Side-chain changes in an antibody Fv directed at a YjbQ family protein

The target is a YjbQ family protein from Spirochaetota: MTKISINTLKNENIIDITDKVNEEIAKNKMTEGEIFLYLPHTTCALVVTEKTDSAYKYDFLKASKEMVKNYAFKHVGGNGEAHFKAAVFGTSRNLIVSNGKLLLGEWQGIFLVEFDGPRNREIMIKFRA

The starting Fv, its heavy and light chains each numbered sequentially, is: VH: DVQLKQSGPGLVQPSQSLSITCTVSGFSLTSDSVHWVRQSPGKGLEWLGVILGNGNTAYNAAFISRLTISKDNSKSQVFFKMNSLQANDTGIYYCGREYSVDPMSYWGQGTSVTVSS VL: DIQMTQTTSSLSASLGDRVTISCRASQDIDDELNWYQQKPDGTVKLLIYYAHLLQSGVPSRFSGSGSGTDYSLTISNLEQEDIATYFCQQDYNSRNTFGGGTKLEIK

The predicted pose of the binder on its target:
């Protein structure tokens, strides 16, 4: 099992991690198999989504804000919104490795979504041949 | 309509404190962030700090020892207080709204501040 | 801190001209750059965000371009109302650093 560390720089952001994940696949020398990505965090998420339109990153984060803007969270720490969004979008992904890379469609990337930054975030990676 | 209206004194004596109130309408301070930026002849635009929807603050390191940003969500007011003003603090001070990841699309009208003896 | 540099502090142009204002970041900021217009009366508005996305209500004669460390604002068909100072600003981190500004005047 290996990990990727990312320092997020803003309160909310969406970060393409596709190249970083493919680098770890290459270091592991996996050509075919499965990869499990896991965030041991409660306020960030992993998503596979559209990568080709920079405006969509804004749409993603704004839509996530609109989902919850009318709800008064009672969480003592003040970041209940971030915990909720991370749970909704999910903190883990199973993905396919083929020809030494993530098997992704033409428009797909894998992204780390930060909801309560800036923070250091760790992405745990488990390989299964 | 999103609006930010600024109030506060325009003339300040050296070593005194500056207080500006930014009164907002058309959005909620519990969900949106408010930034403070100043413009001075020698330094142009300079980010000073932010208060987030949850009440957390962040400050420019050069100002952290003398700047406090606070708010009253029920009155829709953000308070800017900076102590120990000197002549090089003369400038125009702005508050601005940040919604989610949108940059400051709405600014207050500015408060012209002159520090003179 | 990420430094934002606008090397041209002022420029003059004629009505109808095409003008380009440059901005350079001290590091790659991944297109997280905004452009603001400050009118002579001190009012400020957002023109462009994410380097190239036009803010709602901004005329299409404004456009943004660039990537990495080098960015530009272009105004085509310059109009009298475009007399203003233009600022770039990085949005890559929470420090929100601004360029020094470019004052645009019409001959």
């Amino acid at each position: 099992m290996t990990k990727i560390s990312i320092n997020t720089l803003k309160n909310e952001n969406i970060i393409d991690i596709t190249d970083k994940v493919n680098e770890e696949i290459a270091k592991n020398k996996m050509t075919e198999g499965e990869i499990f990505l896991y965030l041991p965090h409660t306020t960030c998420a992993l998503v596979v989504t559209e990568k080709t339109d920079s405006a969509y990153k804004y749409d993603f984060l704004k839509a996530s804000k609109e989902m919850v803007k009318n709800y008064a969270f009672k969480h003592v720490g003040g970041n209940g919104e971030a915990h909720f969004k991370a749970a909704v979008f999910g903190t883990s992904r199973n993905l396919i490795v083929s020809n030494g890379k993530l098997l992704l469609g033409e428009w797909q990337g894998i992204f780390l979504v930060e909801f309560d930054g800036p923070r250091n975030r760790e992405i745990m990676i488990k390989f299964r041949a | 309509d999103v609006q930010l209206k600024q109030s506060g004194p325009g003339l300040v004596q050296p070593s005194q404190s500056l207080s500006i109130t930014c009164t907002v309408s058309g959005f909620s301070l519990t969900s949106d962030s408010v930034h403070w930026v100043r413009q001075s002849p020698g330094k142009g635009l300079e980010w000073l700090g932010v208060i987030l929807g949850n009440g957390n603050t962040a400050y420019n390191a050069a100002f952290i020892s003398r700047l406090t940003i606070s708010k009253d969500n029920s009155k829709s007011q953000v308070f800017f207080k900076m102590n120990s003003l000197q002549a090089n603090d003369t400038g125009i001070y702005y508050c601005g709204r940040e919604y989610s990841v949108d940059p400051m699309s709405y600014w207050g009208q500015g408060t012209s501040v002159t520090v003179s003896s | 801190d990420i430094q934002m540099t606008q090397t041209t502090s002022s420029l003059s142009a004629s009505l109808g001209d095409r003008v380009t204002i440059s901005c350079r970041a001290s590091q790659d900021i991944d297109d997280e750059l905004n452009w603001y217009q400050q009118k002579p009366d001190g009012t400020v508005k957002l023109l462009i965000y994410y380097a190239h996305l036009l803010q709602s209500g901004v005329p299409s004669r404004f456009s943004g371009s660039g990537s990495g460390t080098d960015y530009s604002l272009t105004i085509s068909n310059l109009e009298q109302e475009d007399i203003a100072t233009y600022f770039c600003q990085q949005d890559y981190n929470s420090r929100n650093t601004f360029g020094g500004g470019t004052k645009l005047e019409i001959k």

All structures and binding outcomes here are computed, and none has been measured.

1. Heavy Tyr99Glu with light Tyr50Val pushes predicted binding downward. In CDR-H3, heavy Tyr99 lies against target Lys65 and hydrogen-bonds to target Glu66, whereas glutamate sets a like charge beside Glu66. In CDR-L2, light Val50 keeps target Tyr58 but loses Ser54. Repulsion and lost packing may both outweigh a new salt bridge from heavy Asp32 to target Lys65, and the starting design remains the running best.

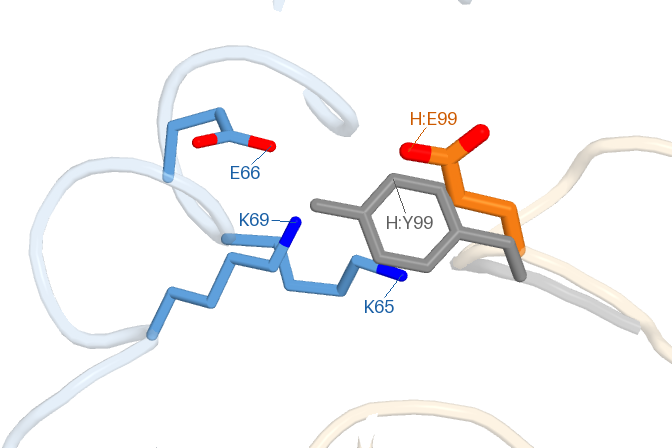
Heavy Tyr99Glu near target Lys65, Glu66 and Lys69, with the old side chain gray, the new one orange and target residues blue. The close-ups each come from a single predicted structure, whose polar contacts are dashed; only those that persist from model to model count as bonds in the text.

2. The variant with heavy Asn54Leu and heavy Tyr99Arg is predicted to bind far less tightly than the running best. Beforehand, heavy Asn54 in CDR-H2 only grazes target Gly78, while heavy Tyr99 engages target Lys65 and Glu66. The altered complex cannot be modelled reliably, so no new contacts explain the loss.

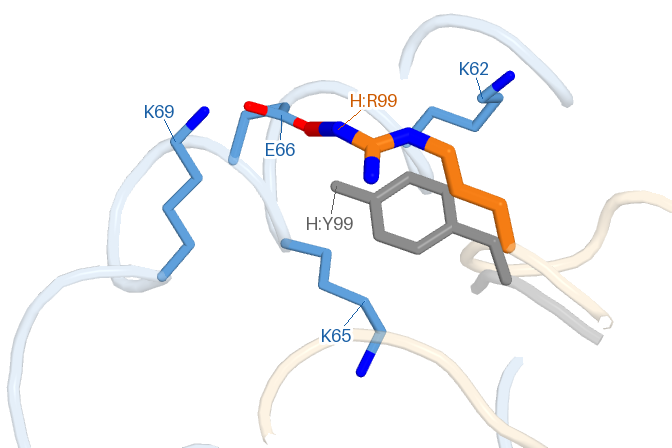
Heavy Tyr99Arg with target Lys62, Lys65, Glu66 and Lys69.

3. Following heavy Tyr99Phe and light Asn93Asp, the Fv is expected to bind about as tightly as the running best, which stands. Phenylalanine gives up the hydrogen bond but rests against target Lys62, Lys65, Glu66 and Lys69, while light Asp93 in CDR-L3 loosens contact with target Leu9. The ring at heavy position 99 thus seems more important than its hydroxyl.

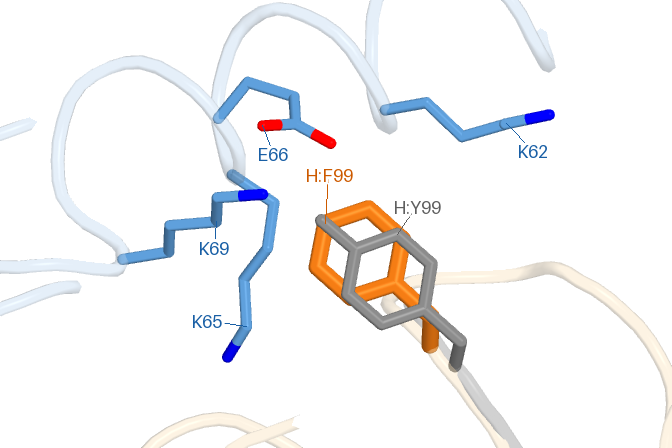
Heavy Tyr99Phe with target Lys62, Lys65, Glu66 and Lys69.

4. Light Asp31His with light Asn96Glu moves computed binding upward, and this candidate becomes the running best. Neither position, in CDR-L1 and CDR-L3 respectively, touches the target consistently before or after. The contacts do not explain the gain, and neither change can be singled out.

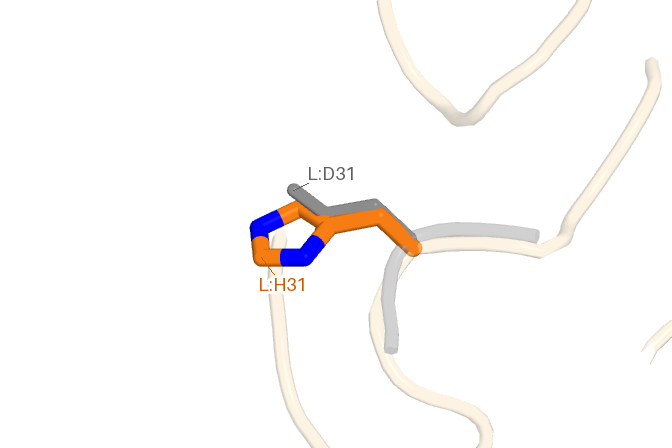
Light Asp31His, with no target residue near enough to draw.

5. On the predictions, the variant with heavy Leu52His and light Ser94Asp binds more tightly than the running best, and both changes are kept. In CDR-H2, histidine settles against target Asn11, which leucine only brushes. Light Asp94 retains the main-chain hydrogen bond to target Leu9 and adds packing against Lys10 and Pro118, its negative charge plausibly suiting the lysine. Heavy Ser31 also gains hydrogen bonds to target Lys65 and Glu81, and heavy Asp32 forms a salt bridge with that lysine.

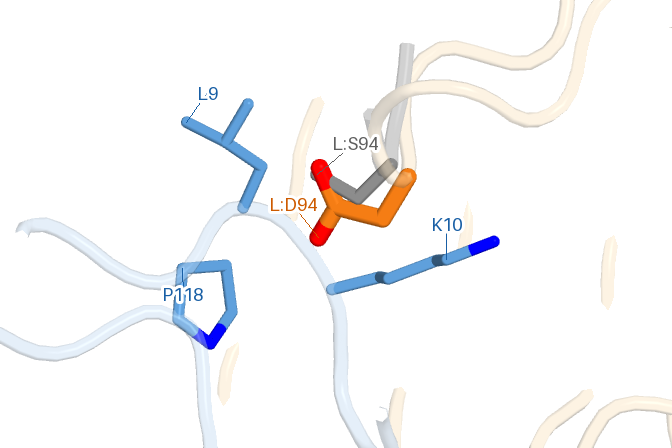
Light Ser94Asp with target Leu9, Lys10 and Pro118.

6. After heavy Asn56Ile and light Asp94Ser, the Fv is expected to bind less tightly, and the candidate is set aside. In CDR-H2, isoleucine reaches target Pro118, where asparagine has no lasting contact, but light Ser94 disengages from target Leu9, Lys10 and Pro118. Hydrogen bonds also rearrange: heavy Thr30 and Ser31 gain them to target Gly78 and Asn11, while heavy Ser31 and Asn54 lose others. The release of CDR-L3 may outweigh the new packing.

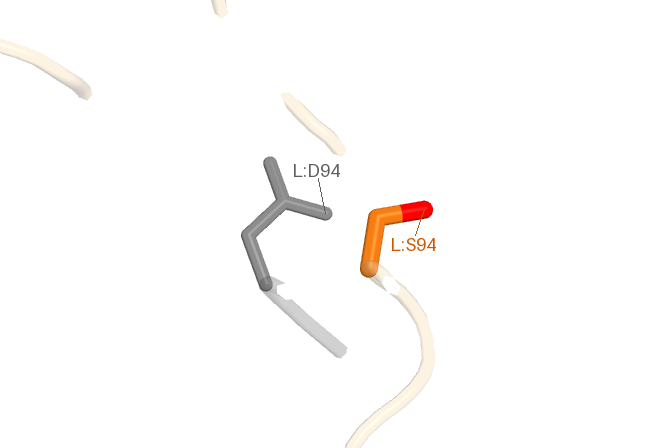
Light Asp94Ser, with the old binder overlaid on the new pose and no target residue near enough to draw.

7. Together, heavy Gly53Asn, heavy Asn56Ile and light Asp91Ser push predicted binding upward, giving a new running best. Where glycine merely skirts target Gly78, heavy Asn53 hydrogen-bonds to its backbone and to target Asn11. Heavy Ile56 meets the nonpolar ring of target Pro118, and heavy Asn54 gains a bond to the backbone of target Asp116. Light Ser91 preserves the backbone bond to target Lys10. The new contacts point to CDR-H2, although no change is isolated.

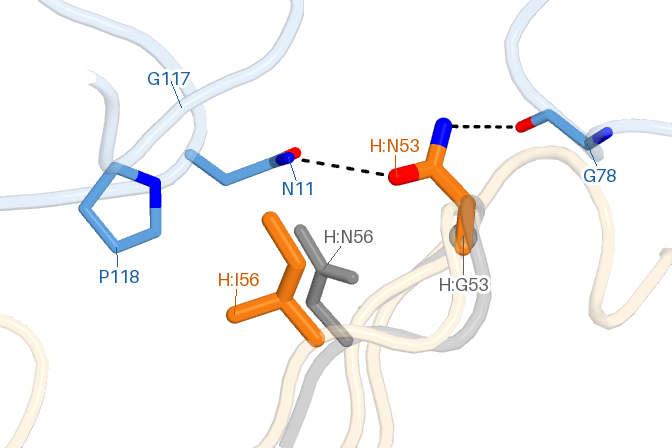
Heavy Gly53Asn and Asn56Ile with target Asn11, Gly78, Gly117 and Pro118.

8. The variant carrying heavy Asp32Gln and heavy Ile56Asp is modelled as binding less tightly than the running best. Neutral glutamine in CDR-H1 forfeits the salt bridge to target Lys65, and aspartate trades packing on target Pro118 for a glancing approach to Arg119. Heavy Asn54 also loses contacts with target Asp116. Either change could account for the decline.

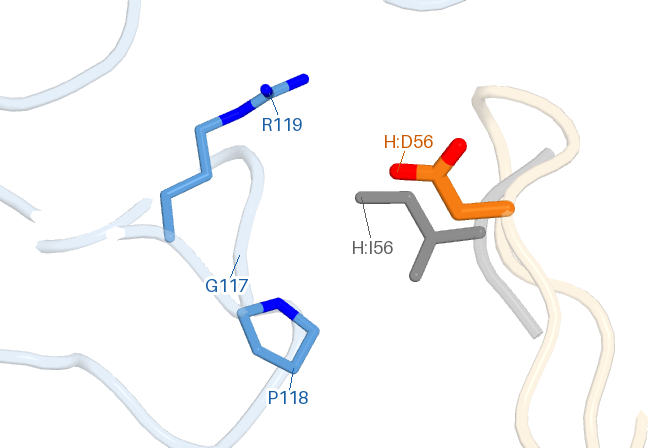
Heavy Ile56Asp with target Gly117, Pro118 and Arg119.

9. Following heavy Tyr99Glu, light Tyr50His and light Asp94Tyr, the Fv is predicted to bind far less tightly. Heavy Glu99 keeps target Lys65 but loses Lys62 and Glu66. Light Tyr94 scarcely reaches target Leu9, surrendering the main-chain bond and the packing on Lys10 and Pro118. Light His50 retains its packing and adds hydrogen bonds to target Ser54 and Tyr58, so the other changes are the likelier causes.

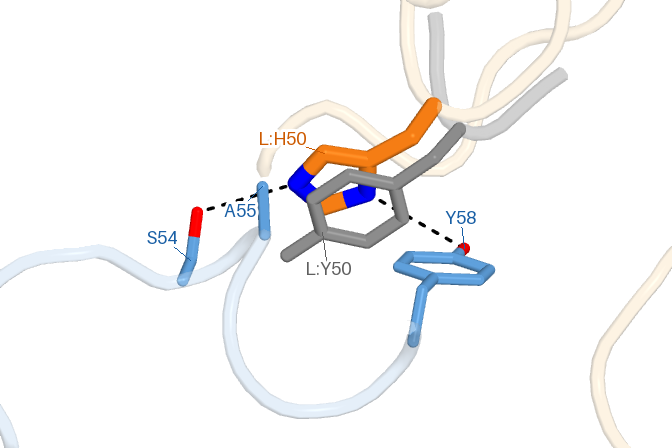
Light Tyr50His with target Ser54, Ala55 and Tyr58.

10. Heavy Thr30Ser with heavy Asp32Gln sends computed binding downward. Lacking threonine's methyl group, serine hardly meets target Gly78, and glutamine again loses the salt bridge to target Lys65. Beyond CDR-H1, heavy Tyr99 and light Asp94 shed some packing. Both candidates containing heavy Gln32 fare worse, which suggests, without proving, that the charge matters.

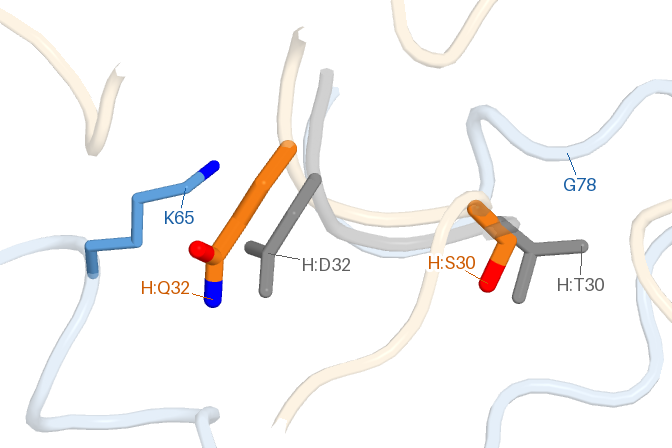
Heavy Thr30Ser and Asp32Gln with target Lys65 and Gly78.

11. The variant with heavy Val101Thr and light Asp94Thr is expected to bind far less tightly than the running best. Heavy Thr101 in CDR-H3 still meets target Tyr58 and Leu61 and adds Glu12, but placing a hydroxyl against hydrophobic side chains may be costly. Light Thr94 keeps the main-chain bond to target Leu9 while losing Lys10 and Pro118, and heavy Ile56 also leaves that proline.

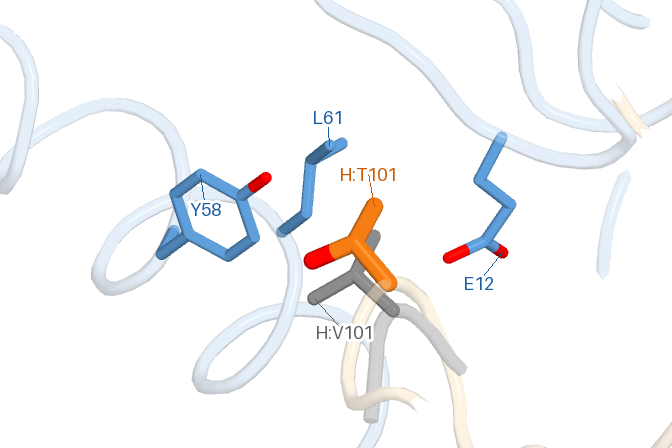
Heavy Val101Thr with target Glu12, Tyr58 and Leu61.

12. With light Tyr50Phe and light Tyr92Phe, the Fv is predicted to bind about as tightly as the running best, which is retained. Light Phe50 holds target Tyr58 but lets go of Ser54 and Ala55. Light Phe92 in CDR-L3 leaves target Leu9 and only grazes Lys10. Both hydroxyls, and the packing lost with them, appear dispensable.

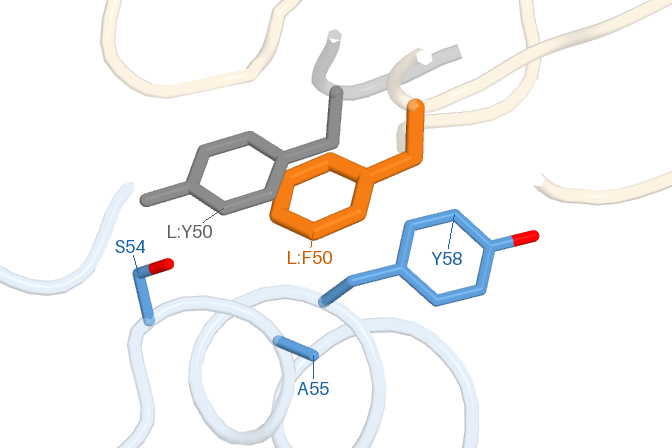
Light Tyr50Phe with target Ser54, Ala55 and Tyr58.

13. Heavy Asn53Thr with light Asn93Tyr lowers modelled binding. Threonine loses the hydrogen bonds to target Asn11 and the Gly78 backbone, probably because it lacks the reach of asparagine's amide. Light Tyr93 rests on target Leu9 as its predecessor does, so the contacts implicate the heavy change more clearly.

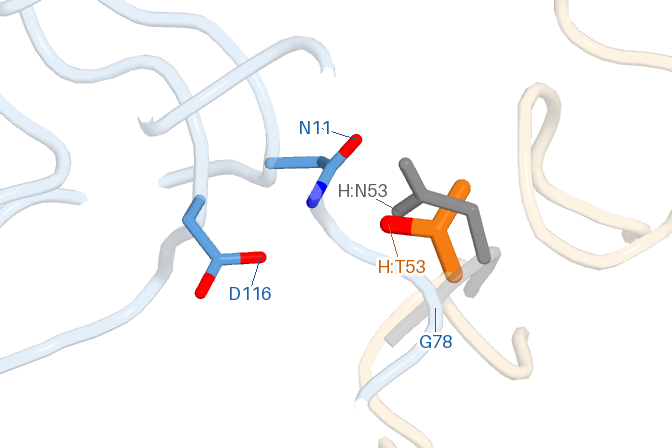
Heavy Asn53Thr with target Asn11, Gly78 and Asp116.

14. The variant with heavy His52Leu and light Glu96Asn, both returns to starting residues, is computed to bind less tightly than the running best. Leucine still lies against target Asn11, and light position 96 still lacks a stable contact, so direct contacts explain little. The effect may be indirect, since heavy Tyr99 loses packing on target Lys62 and Glu66, and heavy Ser100 loses its hydrogen bond to target Glu12.

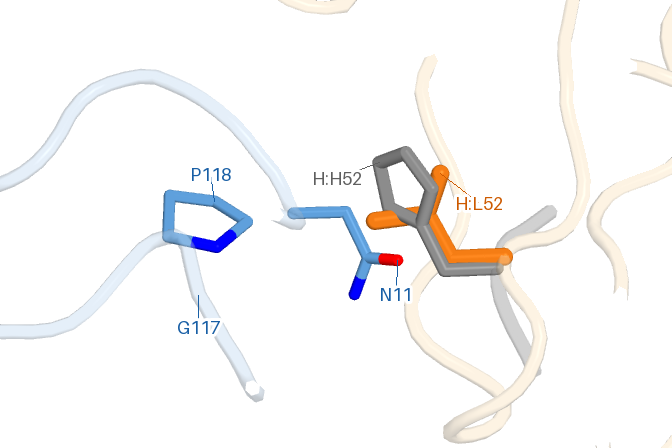
Heavy His52Leu with target Asn11, Gly117 and Pro118.

15. Following heavy Val101Trp and heavy Asp102Glu, the Fv is expected to bind less tightly. Tryptophan keeps target Tyr58 and Leu61, adding contact with Asn13 and a hydrogen bond to the Glu12 backbone. Glutamate, despite its unchanged charge, loses the salt bridge to target Lys62. Heavy Tyr99 and light Asp94 also lose packing, suggesting that the larger side chains disturb the wider fit.

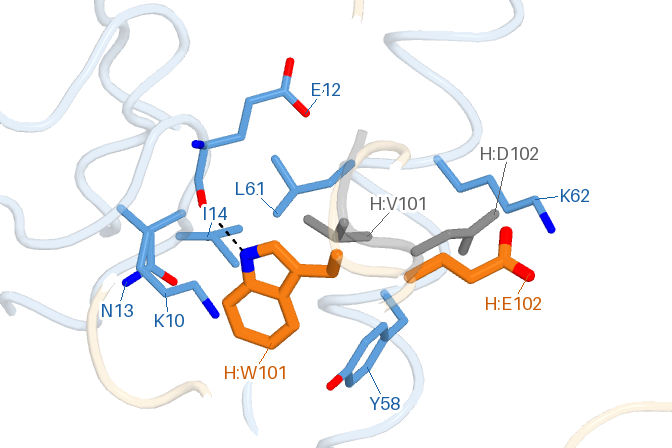
Heavy Val101Trp and Asp102Glu with target residues including Glu12, Asn13, Tyr58, Leu61 and Lys62.

16. Heavy Ser33Asn, heavy His52Gln and light Tyr92Trp leave predicted binding basically where it is, and are not carried forward. In CDR-H1, heavy Asn33 turns a faint contact with target Asn11 into a hydrogen bond. Heavy Gln52 stays on that asparagine and bonds to the backbone of target Gly117, while light Trp92 keeps target Leu9. Light Asp94 loses target Pro118, and the added bonds may only offset this and the cost of shedding water.

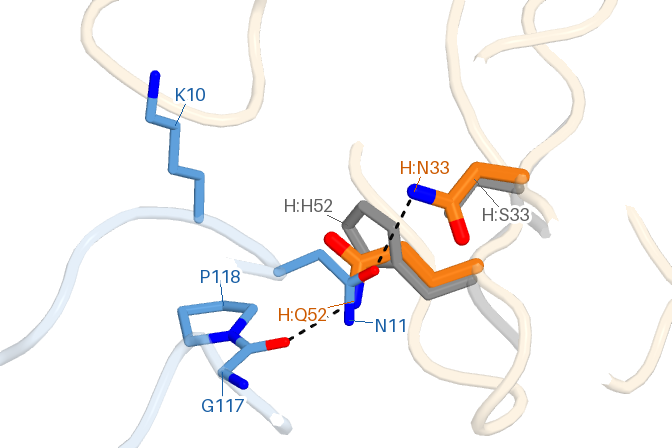
Heavy His52Gln and Ser33Asn with target Lys10, Asn11, Gly117 and Pro118.

17. The variant with heavy Val101Leu and light Ser91Tyr is predicted to bind less tightly than the running best. Leucine keeps target Tyr58 but loses Leu61, and heavy Tyr99 loses its packing on target Glu66. Light Tyr91 maintains the backbone bond to target Lys10. Shape may therefore matter alongside hydrophobicity at heavy position 101, though the tyrosine's bulk could contribute.

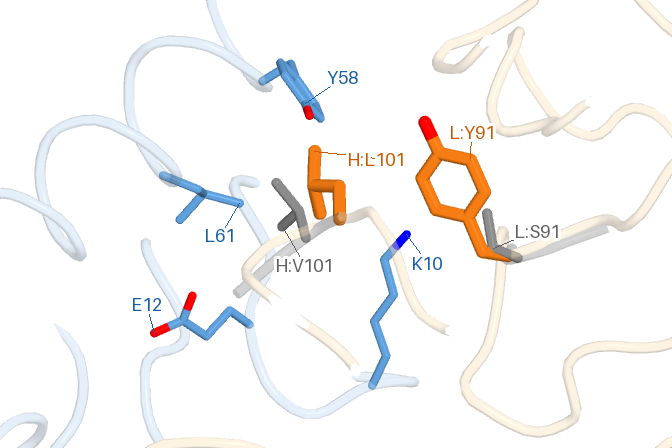
Heavy Val101Leu and light Ser91Tyr with target Lys10, Glu12, Tyr58 and Leu61.

The best design overall is candidate 7, predicted to bind far better than the start, with a confidently modelled interface. It carries heavy Leu52His, Gly53Asn and Asn56Ile, and light Asp31His, Asp91Ser, Ser94Asp and Asn96Glu.

Its sequence is: VH: DVQLKQSGPGLVQPSQSLSITCTVSGFSLTSDSVHWVRQSPGKGLEWLGVIHNNGITAYNAAFISRLTISKDNSKSQVFFKMNSLQANDTGIYYCGREYSVDPMSYWGQGTSVTVSS VL: DIQMTQTTSSLSASLGDRVTISCRASQDIDHELNWYQQKPDGTVKLLIYYAHLLQSGVPSRFSGSGSGTDYSLTISNLEQEDIATYFCQQSYNDRETFGGGTKLEIK

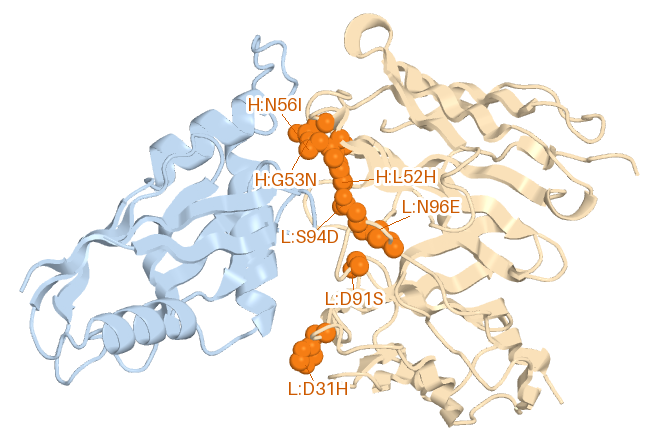
The final complex, with the target pale blue, the binder pale orange and side chains that differ from the start as orange spheres.

Because every candidate combines changes, the preferences at single positions are inferences. Along the target helix from Tyr58 to Glu66, the predictions favor an aromatic ring at heavy 99, a compact valine at heavy 101, and aspartates at heavy 32 and 102 to pair with target Lys65 and Lys62. Either tyrosine or phenylalanine at light 50 serves against target Tyr58.

At the target's loops, they favor histidine, or perhaps glutamine, at heavy 52 and asparagine at heavy 53 around target Asn11, with isoleucine at heavy 56 on target Pro118. Aspartate suits light 94 beside target Leu9 and Lys10, a lysine also held by light Glu32 and the backbone of light 91. Light His31 and Glu96 are favored as a pair, for reasons the contacts do not reveal.

The predictions disfavor candidates that put a charge at heavy 99, neutralize heavy 32, replace light Asp94, lengthen heavy Asp102, or make heavy 101 polar or larger. Extra hydrogen bonds alone do not ensure a predicted gain, particularly when established packing or salt bridges are lost.